User: The target is a protein-tyrosine-phosphatase from Halteria grandinella.

Target sequence: MKAEAVLIVSDECEPVFTDGSIEYKQVEIMDEEGEDVKGLFRDCIQFIDRVVQKEGKTILVHCAAGVSRSASVVIAYIMFSRKIPLKEAHAFVLEKSPCIKPNTSFMKQLQVFEDELTKEGHYI

Starting minibinder sequence: QSEDERIDLFVDGFFVIRPEPPGISPEFARRILEHARRVSGSRAEFEAYLRYFYEQVEAGNINVPPESKEEILRILREMMEENRRQ

Structure prediction before any mutation:
Amino acid sequence: MKAEAVLIVSDECEPVFTDGSIEYKQVEIMDEEGEDVKGLFRDCIQFIDRVVQKEGKTILVHCAAGVSRSASVVIAYIMFSRKIPLKEAHAFVLEKSPCIKPNTSFMKQLQVFEDELTKEGHYI
Amino acid sequence: QSEDERIDLFVDGFFVIRPEPPGISPEFARRILEHARRVSGSRAEFEAYLRYFYEQVEAGNINVPPESKEEILRILREMMEENRRQ
């Protein structure tokens, strides 16, 4: 059983430790306006939730360089897991990392994800 | 509230999510830093990552097990020395 996990939110990186000691998930996405980050949120959230909540393990979530892709996934995870709206989840992550700046398209996609969660009755 | 202590920023764009205290192990901290080294664009950029993380751990802004704090700081100093020699 692997002790730790890494979620790579990038098309520019690859796993660093290939000896089976870390469980990797990689979703390939560029930091560009046309990329469908929302299409990745639920798979990424399921992976993070399984690793952290079900297996009690620690996970690293990162992208290559920049402040957009991994931050977008983490914001989506916090919206889902803490059942809070986008504004609050974004403020929470921004307080931890003042440099984050999901691109404009990713922010719009996070808003669409918020609407989906609301329609599903996720917020109480 | 208590749940924001379960998400730590190591460097820009690197987030660690944990199920609960006591925090990040020295072994995993070293592995996180190897990922950061791999994606850094220069030795100067990696040096900045190491210094930032060192300062955050030393200040108590990143949750680490109390018994592991000095070991994690030692790992960071060793990596900074290694990075400078290259």

Expert: All structures and binding effects here are computed, and would take experiments to confirm.

User: I'm worried that F28Y, R31K and E34D in the binder might wreck binding. Should I be?

Expert: Yes, binding is predicted to worsen sharply. In the starting design, our reference, these residues line the binder's first helix. Phe28 rests against the target's Glu4, Thr58 and Leu60, Arg31 meets its Phe17 and Ile22 and hydrogen-bonds to its Ser21, and Glu34 touches its Val16 and Phe17. The swaps look conservative, yet the variant has no reliable docked structure, and none can be blamed individually.

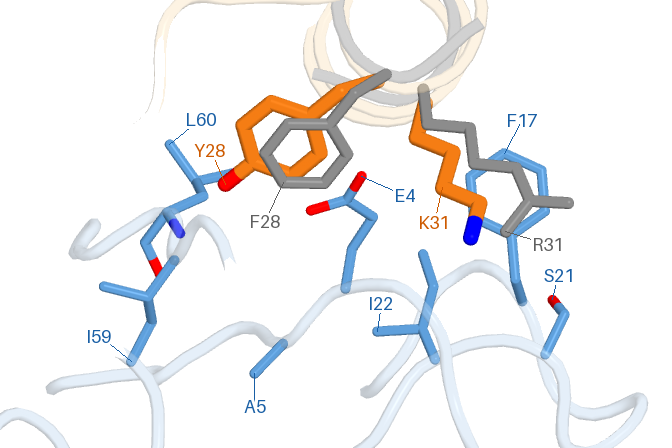
F28Y and R31K overlaid on the reference pose near target Glu4, Phe17, Ile22 and Leu60, with old side chains gray, new ones orange and target residues blue. These views use one predicted model apiece and draw its polar contacts as dashes; a bond that most other predictions lack is treated as absent in the text.

User: Consider D12E with I17L. Does the pair raise, lower or preserve binding?

Expert: It preserves predicted binding, so the reference stays. On the binder's second strand, Leu17 keeps Ile17's backbone hydrogen bond to target Ile59 and its contact with Tyr77, while trading Ile48 and Val52 for Val61. This greasy patch seems to accept either shape. In the preceding binder loop, Asp12 touches target Cys99, whereas Glu12 only grazes Gly66 and Val67.

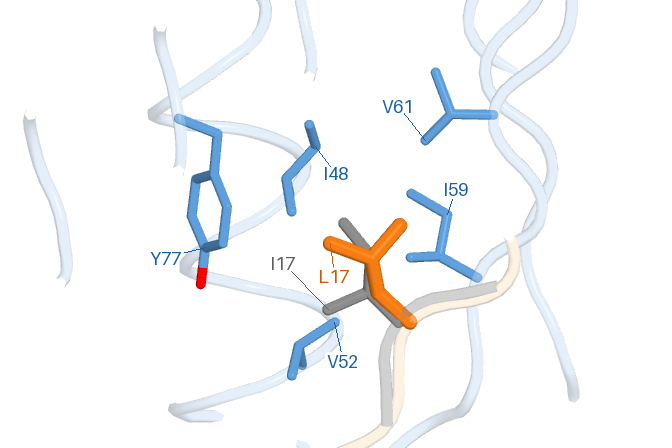
I17L among target Ile48, Val52, Ile59, Val61 and Tyr77.

User: Is binding diminished in the E5A, F15W variant?

Expert: No, it is predicted to be enhanced, and this becomes the reference. Like Phe15, the binder's Trp15 hydrogen-bonds through its backbone to target Val61 and touches Ser70, Val74 and Val93, but it exchanges Ala71 and Ser97 for Lys96. The larger ring may fill this pocket better. Binder Ala5 adds a backbone hydrogen bond to target Arg82, where Glu5 had no steady partner, so either swap could contribute.

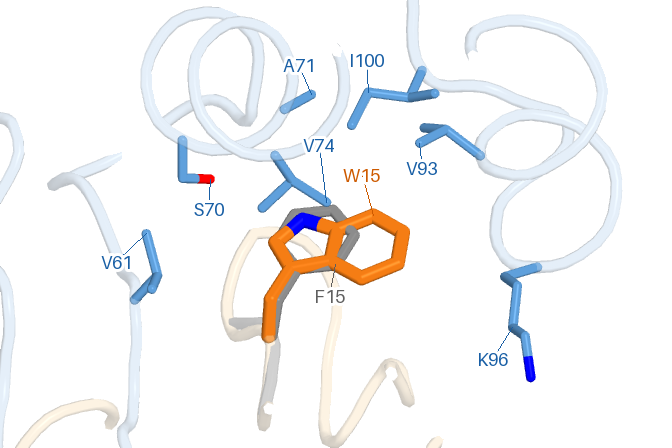
F15W beside target Val61, Ser70, Val74, Val93 and Lys96.

User: Give a verdict on L9Y with R31V: tighter, looser or the same?

Expert: About the same in the predictions, so neither is kept. On the binder's first strand, Tyr9 retains Leu9's contacts with target Lys96 and Ser97 and adds Ile100. Binder Val31 still touches target Phe17 and Ile22, but lacks the salt bridge to Glu4 and hydrogen bond to Ser21 that Arg31 makes in this reference. A gain and a loss may be cancelling.

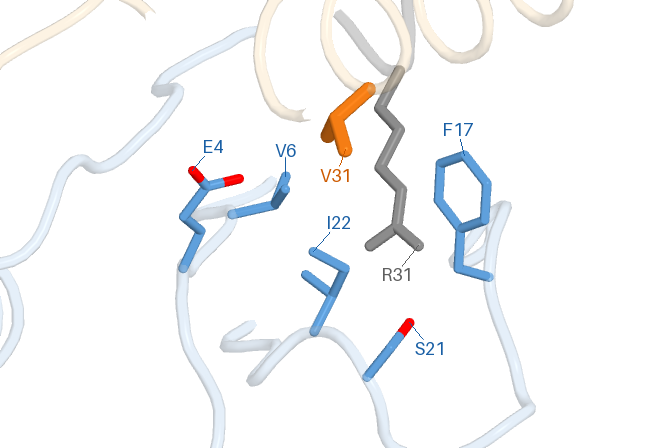
R31V near target Glu4, Phe17, Ser21 and Ile22.

User: What is the expected affinity change for F28M with R31V?

Expert: None to speak of is predicted, and the reference holds. In this reference, binder Phe28 touches target Glu4 and Thr58, and the flexible Met28 reaches Leu60 as well. Binder Val31 keeps only target Phe17, so Arg31's polar links appear dispensable in this combination.

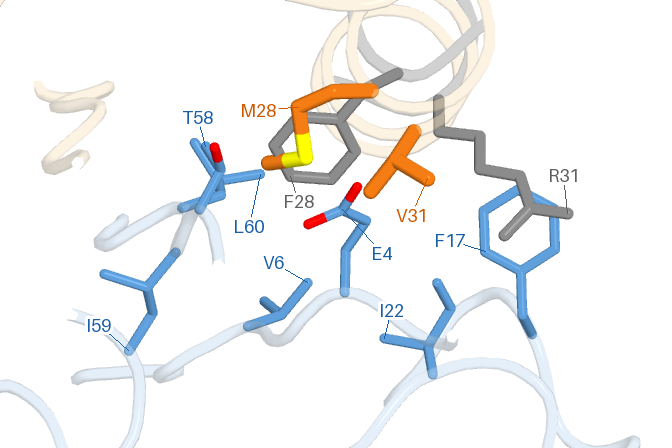
F28M and R31V facing target Glu4, Phe17, Ile22, Thr58 and Leu60.

User: Should I worry that F14Y with R18K might wreck binding?

Expert: Yes, predicted binding is far worse, with no trustworthy placement on the target. Both sit on the binder's second strand, where Phe14 lies against target Leu60 and His62, and Arg18 against Thr58. An added hydroxyl might be hard to bury at position 14, but the lysine could also be responsible.

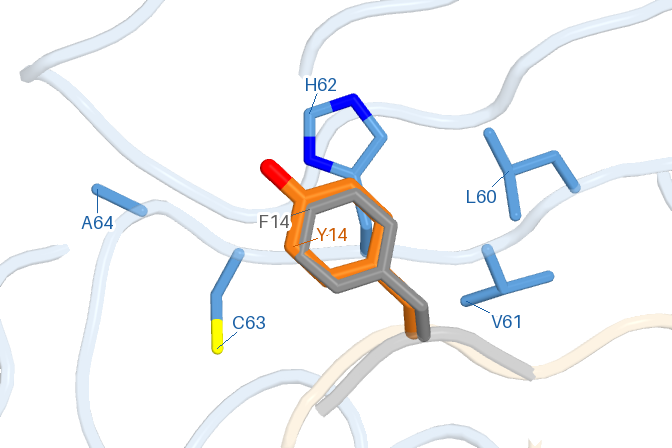
F14Y near target Leu60, Val61 and His62.

User: Consider F28M, R31V and E34A together. Do they raise, lower or preserve binding?

Expert: They are predicted to preserve it, and the reference is unchanged. Binder Met28 again reaches target Leu60, and Val31 touches Phe17. Binder Ala34 contacts that same Phe17, just as Glu34 does, which suggests that the acidic group contributes little.

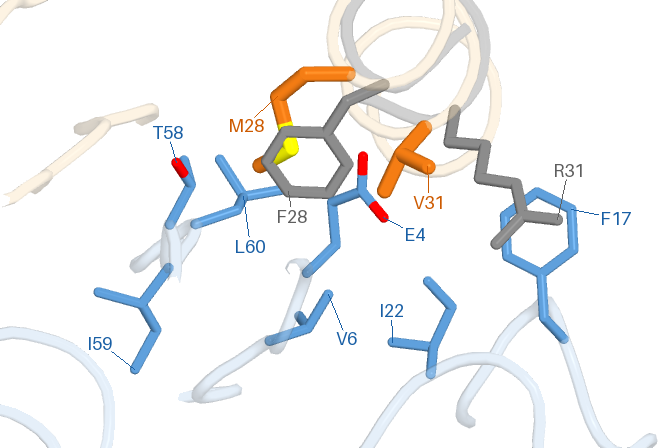
F28M and R31V beside target Glu4, Phe17, Thr58 and Leu60.

User: Is binding diminished with F14D, R18H and R38Q?

Expert: Yes, greatly diminished in the prediction, which finds no dependable complex. The swaps replace binder Phe14 at target Leu60 and His62, Arg18 at Thr58, and the helix residue Arg38 at Val16. A small, charged aspartate is plausibly a poor substitute for a ring beside leucine. However, both variants that alter binder position 14 also alter 18, so the cause stays open.

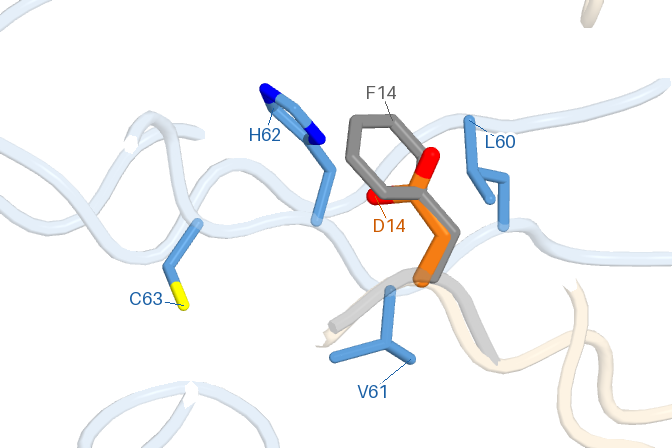
F14D near target Leu60, His62 and Cys63.

User: What's the verdict on V11G, D12G and I32P: tighter, looser or the same?

Expert: Tighter, by prediction, and all three enter the reference. Binder Ile32 touches only target Leu60, whereas Pro32 also meets Glu4, Val6 and Ile22. Proline often disrupts helices, but here its compact ring may let the helix sit closer. The binder also gains hydrogen bonds from Ser25 to target Glu4 and from His35 to target His62.

Binder position 11 has no steady contact before or after, and Gly12 merely brushes target Gly66, giving up Asp12's contact with Val67 and hydrogen bond to Ser97. The glycines might ease the turn between the strands, so proline can't take sole credit.

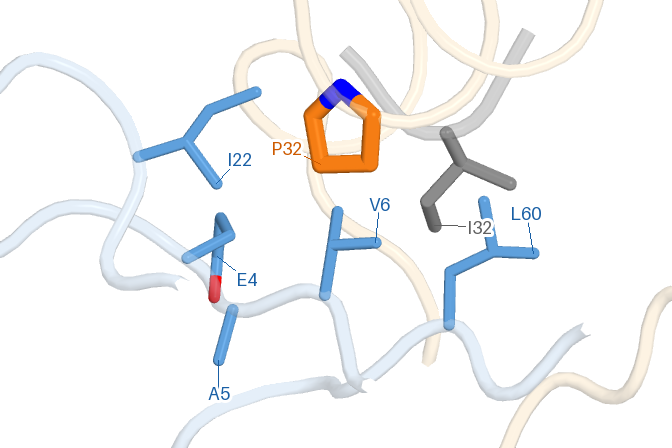
I32P, with the old binder laid onto the new pose, near target Glu4, Val6, Ile22 and Leu60.

User: What affinity change is expected for F28L?

Expert: A large predicted decrease. Binder Phe28 now covers target Glu4, Thr58 and Leu60, and with leucine there, no convincing bound arrangement emerges. Leucine is hydrophobic too, but perhaps lacks the reach and flat face this surface needs.

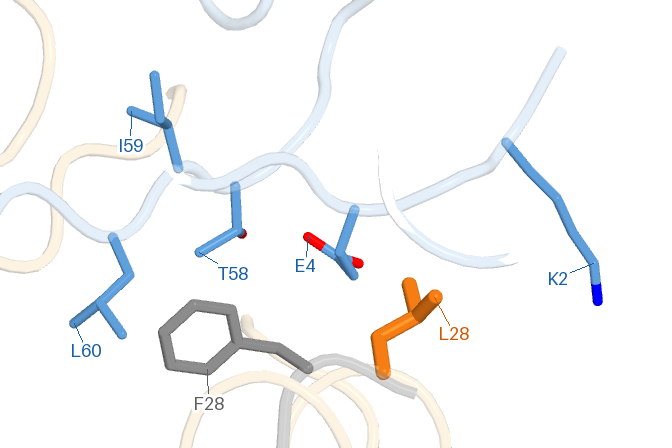
F28L near target Glu4, Thr58 and Leu60.

User: I'm worried F28M alone might wreck binding. Should I be?

Expert: Yes, binding is predicted to fall steeply, and the binder's position becomes uncertain. Methionine was tolerated against target Glu4, Thr58 and Leu60 earlier, but always alongside R31V and before the glycines and proline arrived. The current binder may depend more on Phe28's ring, or methionine may need Val31 nearby. The contacts don't settle which.

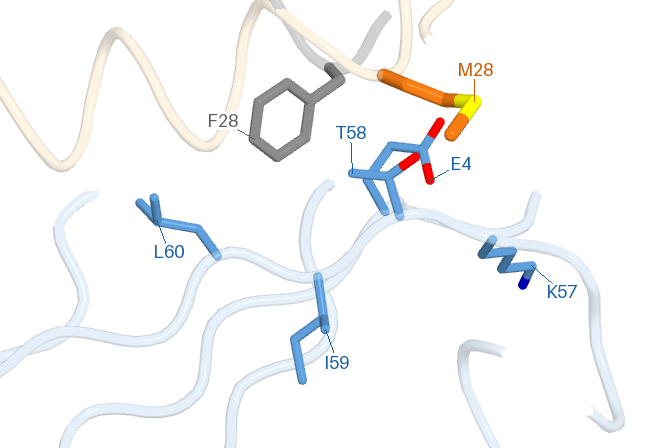
F28M overlaid on the reference pose beside target Glu4, Thr58 and Leu60.

User: Does G41R raise, lower or preserve binding?

Expert: It preserves computed binding and isn't carried forward. Gly41, in the loop after the binder's first helix, has no steady partner, while Arg41 reaches target Ala65. That peripheral touch comes without a salt bridge and seems to add little.

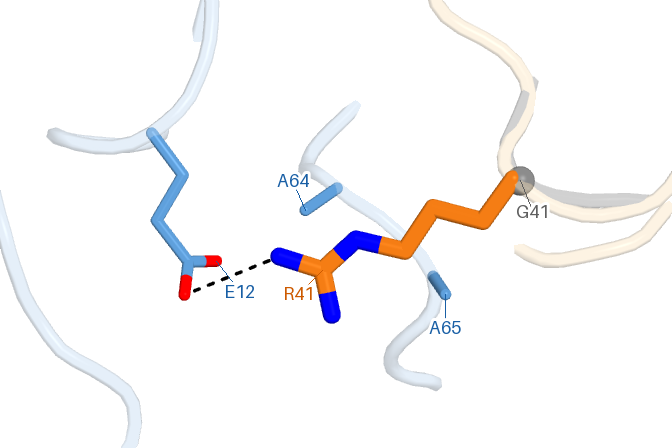
G41R near target Glu12, Ala64 and Ala65.

User: Is binding diminished by the reversal W15F?

Expert: Yes, it is predicted to be diminished, so Trp15 stays. Binder Phe15 keeps the backbone bond to target Val61 and most of the pocket, regaining Ala71 and Ser97 but losing Lys96. That lysine also loses its hydrogen bond with binder Ile7's backbone and its salt bridge with binder Asp8. This single swap supports tryptophan's value, perhaps because it helps hold Lys96 against the binder's first strand.

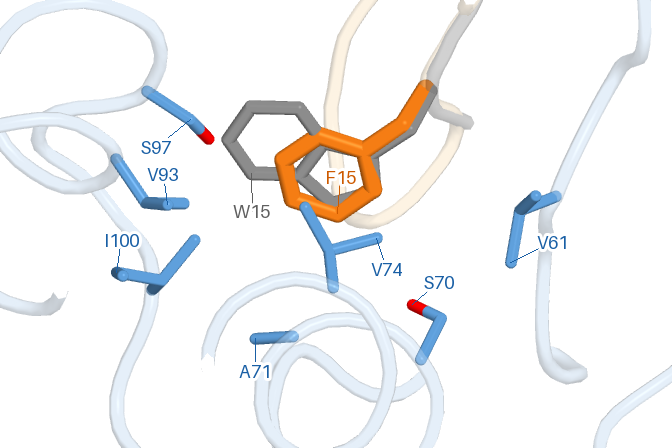
W15F among target Ser70, Ala71, Val74, Val93 and Ser97.

User: Give a verdict on L9Y alone: tighter, looser or the same?

Expert: Tighter in the prediction, making this the new reference. Binder Tyr9 keeps Leu9's contacts with target Lys96 and Ser97 and extends to Ile100, probably covering more nonpolar surface. Farther off, binder His35 gains a hydrogen bond to the backbone of target Val16, and binder Val39 meets Cys13. The earlier neutral result may reflect the accompanying R31V or the different reference.

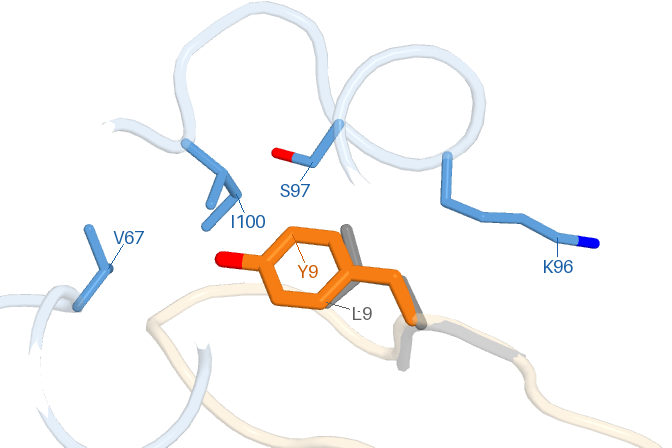
L9Y beside target Lys96, Ser97 and Ile100.

User: What is the expected affinity change for I7F?

Expert: A predicted decrease, so it is dropped. On the binder's first strand, Ile7 nestles against target Tyr77, Ile78 and Phe92. Phe7 keeps these and adds Val74 and Arg82, yet target Lys96 loses its salt bridge with binder Asp8 and its contact with Tyr9. The bulkier ring may shift the strand, costing more than the extra contacts return.

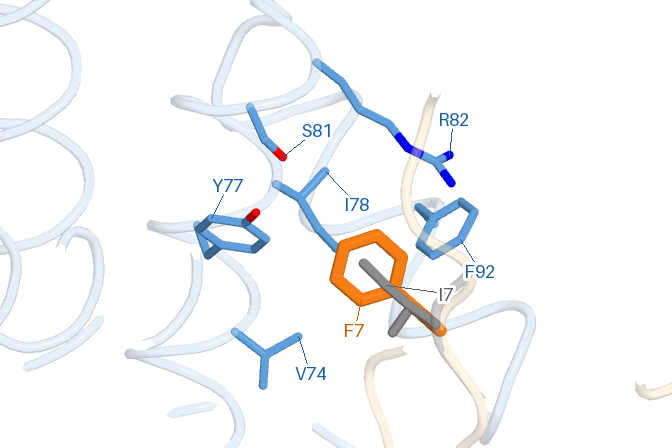
I7F among target Val74, Tyr77, Ile78, Arg82 and Phe92.

User: Might D4E with I7T hurt binding?

Expert: Yes, binding is predicted to weaken, and the reference stands. Binder Thr7 retains only target Phe92, losing Tyr77, Ile78 and the backbone hydrogen bond to Lys96. Threonine is branched like isoleucine, but probably too small and polar here. Binder Glu4 also gives up Asp4's contact with target Arg82 and just skims Gln53, so the blame may be shared.

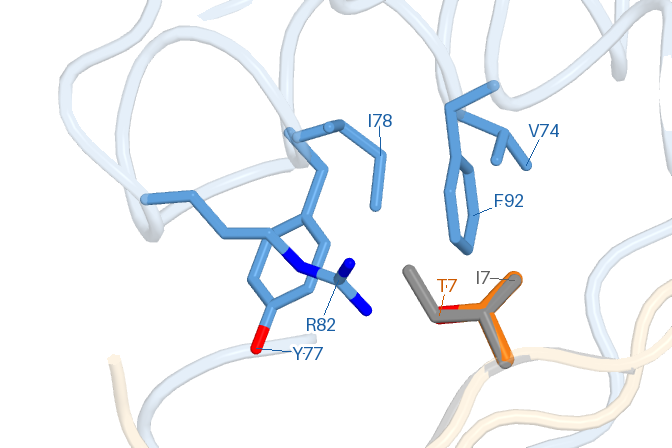
I7T near target Tyr77, Ile78 and Phe92.

User: Consider H35L. Does it raise, lower or preserve binding?

Expert: It lowers predicted binding drastically, leaving no credible bound structure. From the binder's first helix, His35 fits among target Val6, Pro15, Val16, Phe17, Tyr24 and His62, hydrogen-bonding to Tyr24, His62 and the backbone of Val16. Leucine can't form those side-chain bonds, which likely explains the loss.

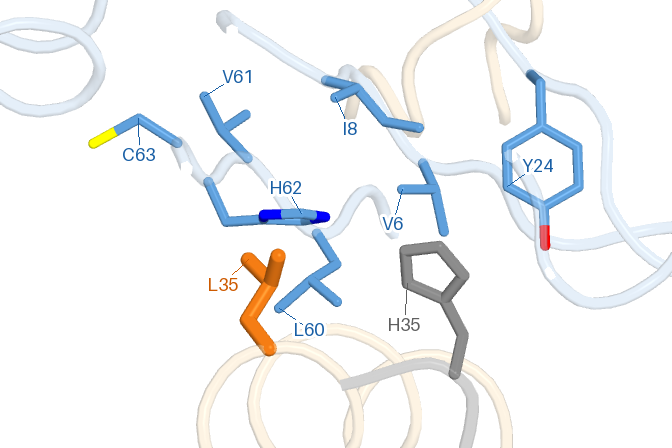
H35L overlaid on the reference pose near target Val6, Tyr24, Leu60 and His62.

User: Which design is best overall, and what does this target want?

Expert: The best is the reference from round 14, carrying E5A, L9Y, V11G, D12G, F15W and I32P. It is predicted to bind far better than the start, with a confidently modelled interface.

Final sequence: QSEDARIDYFGGGFWVIRPEPPGISPEFARRPLEHARRVSGSRAEFEAYLRYFYEQVEAGNINVPPESKEEILRILREMMEENRRQ

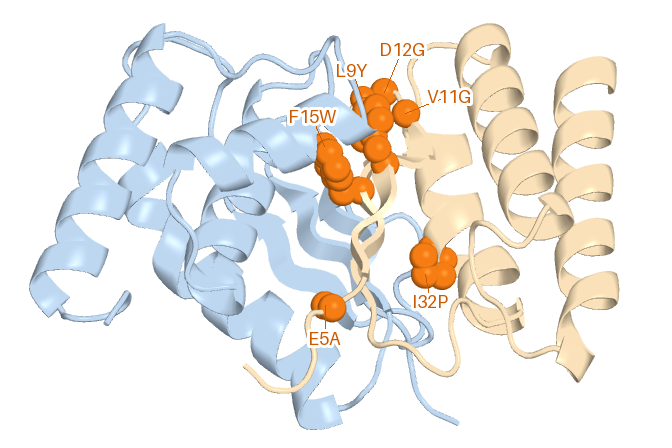
The whole final complex, with the target pale blue, the binder pale orange and side chains that differ from the start as orange spheres.

The predictions favor a binder strand that pairs with the backbone of target Ile59 and Val61, carrying tryptophan at 15 for the pocket by Val74 and Val93, and isoleucine or leucine at 17. On the neighboring strand, they favor a medium-sized hydrophobe, Ile7, against target Tyr77, Ile78 and Phe92, with binder Asp8 pairing with target Lys96 and Tyr9 reaching Ile100.

On the binder's helix, they favor Phe28 over target Leu60 and a hydrogen-bonding His35 beside target Tyr24 and His62. Pro32 with Gly11 and Gly12 is favored as a set, as is keeping Phe14 and Arg18 together. Binder positions 31, 34 and 41 look more forgiving, though the variant combining Tyr28, Lys31 and Asp34 fares badly. The swaps to avoid are phenylalanine and probably threonine at 7, the smaller phenylalanine ring at 15, leucine or methionine at 28 in this design, and leucine at 35.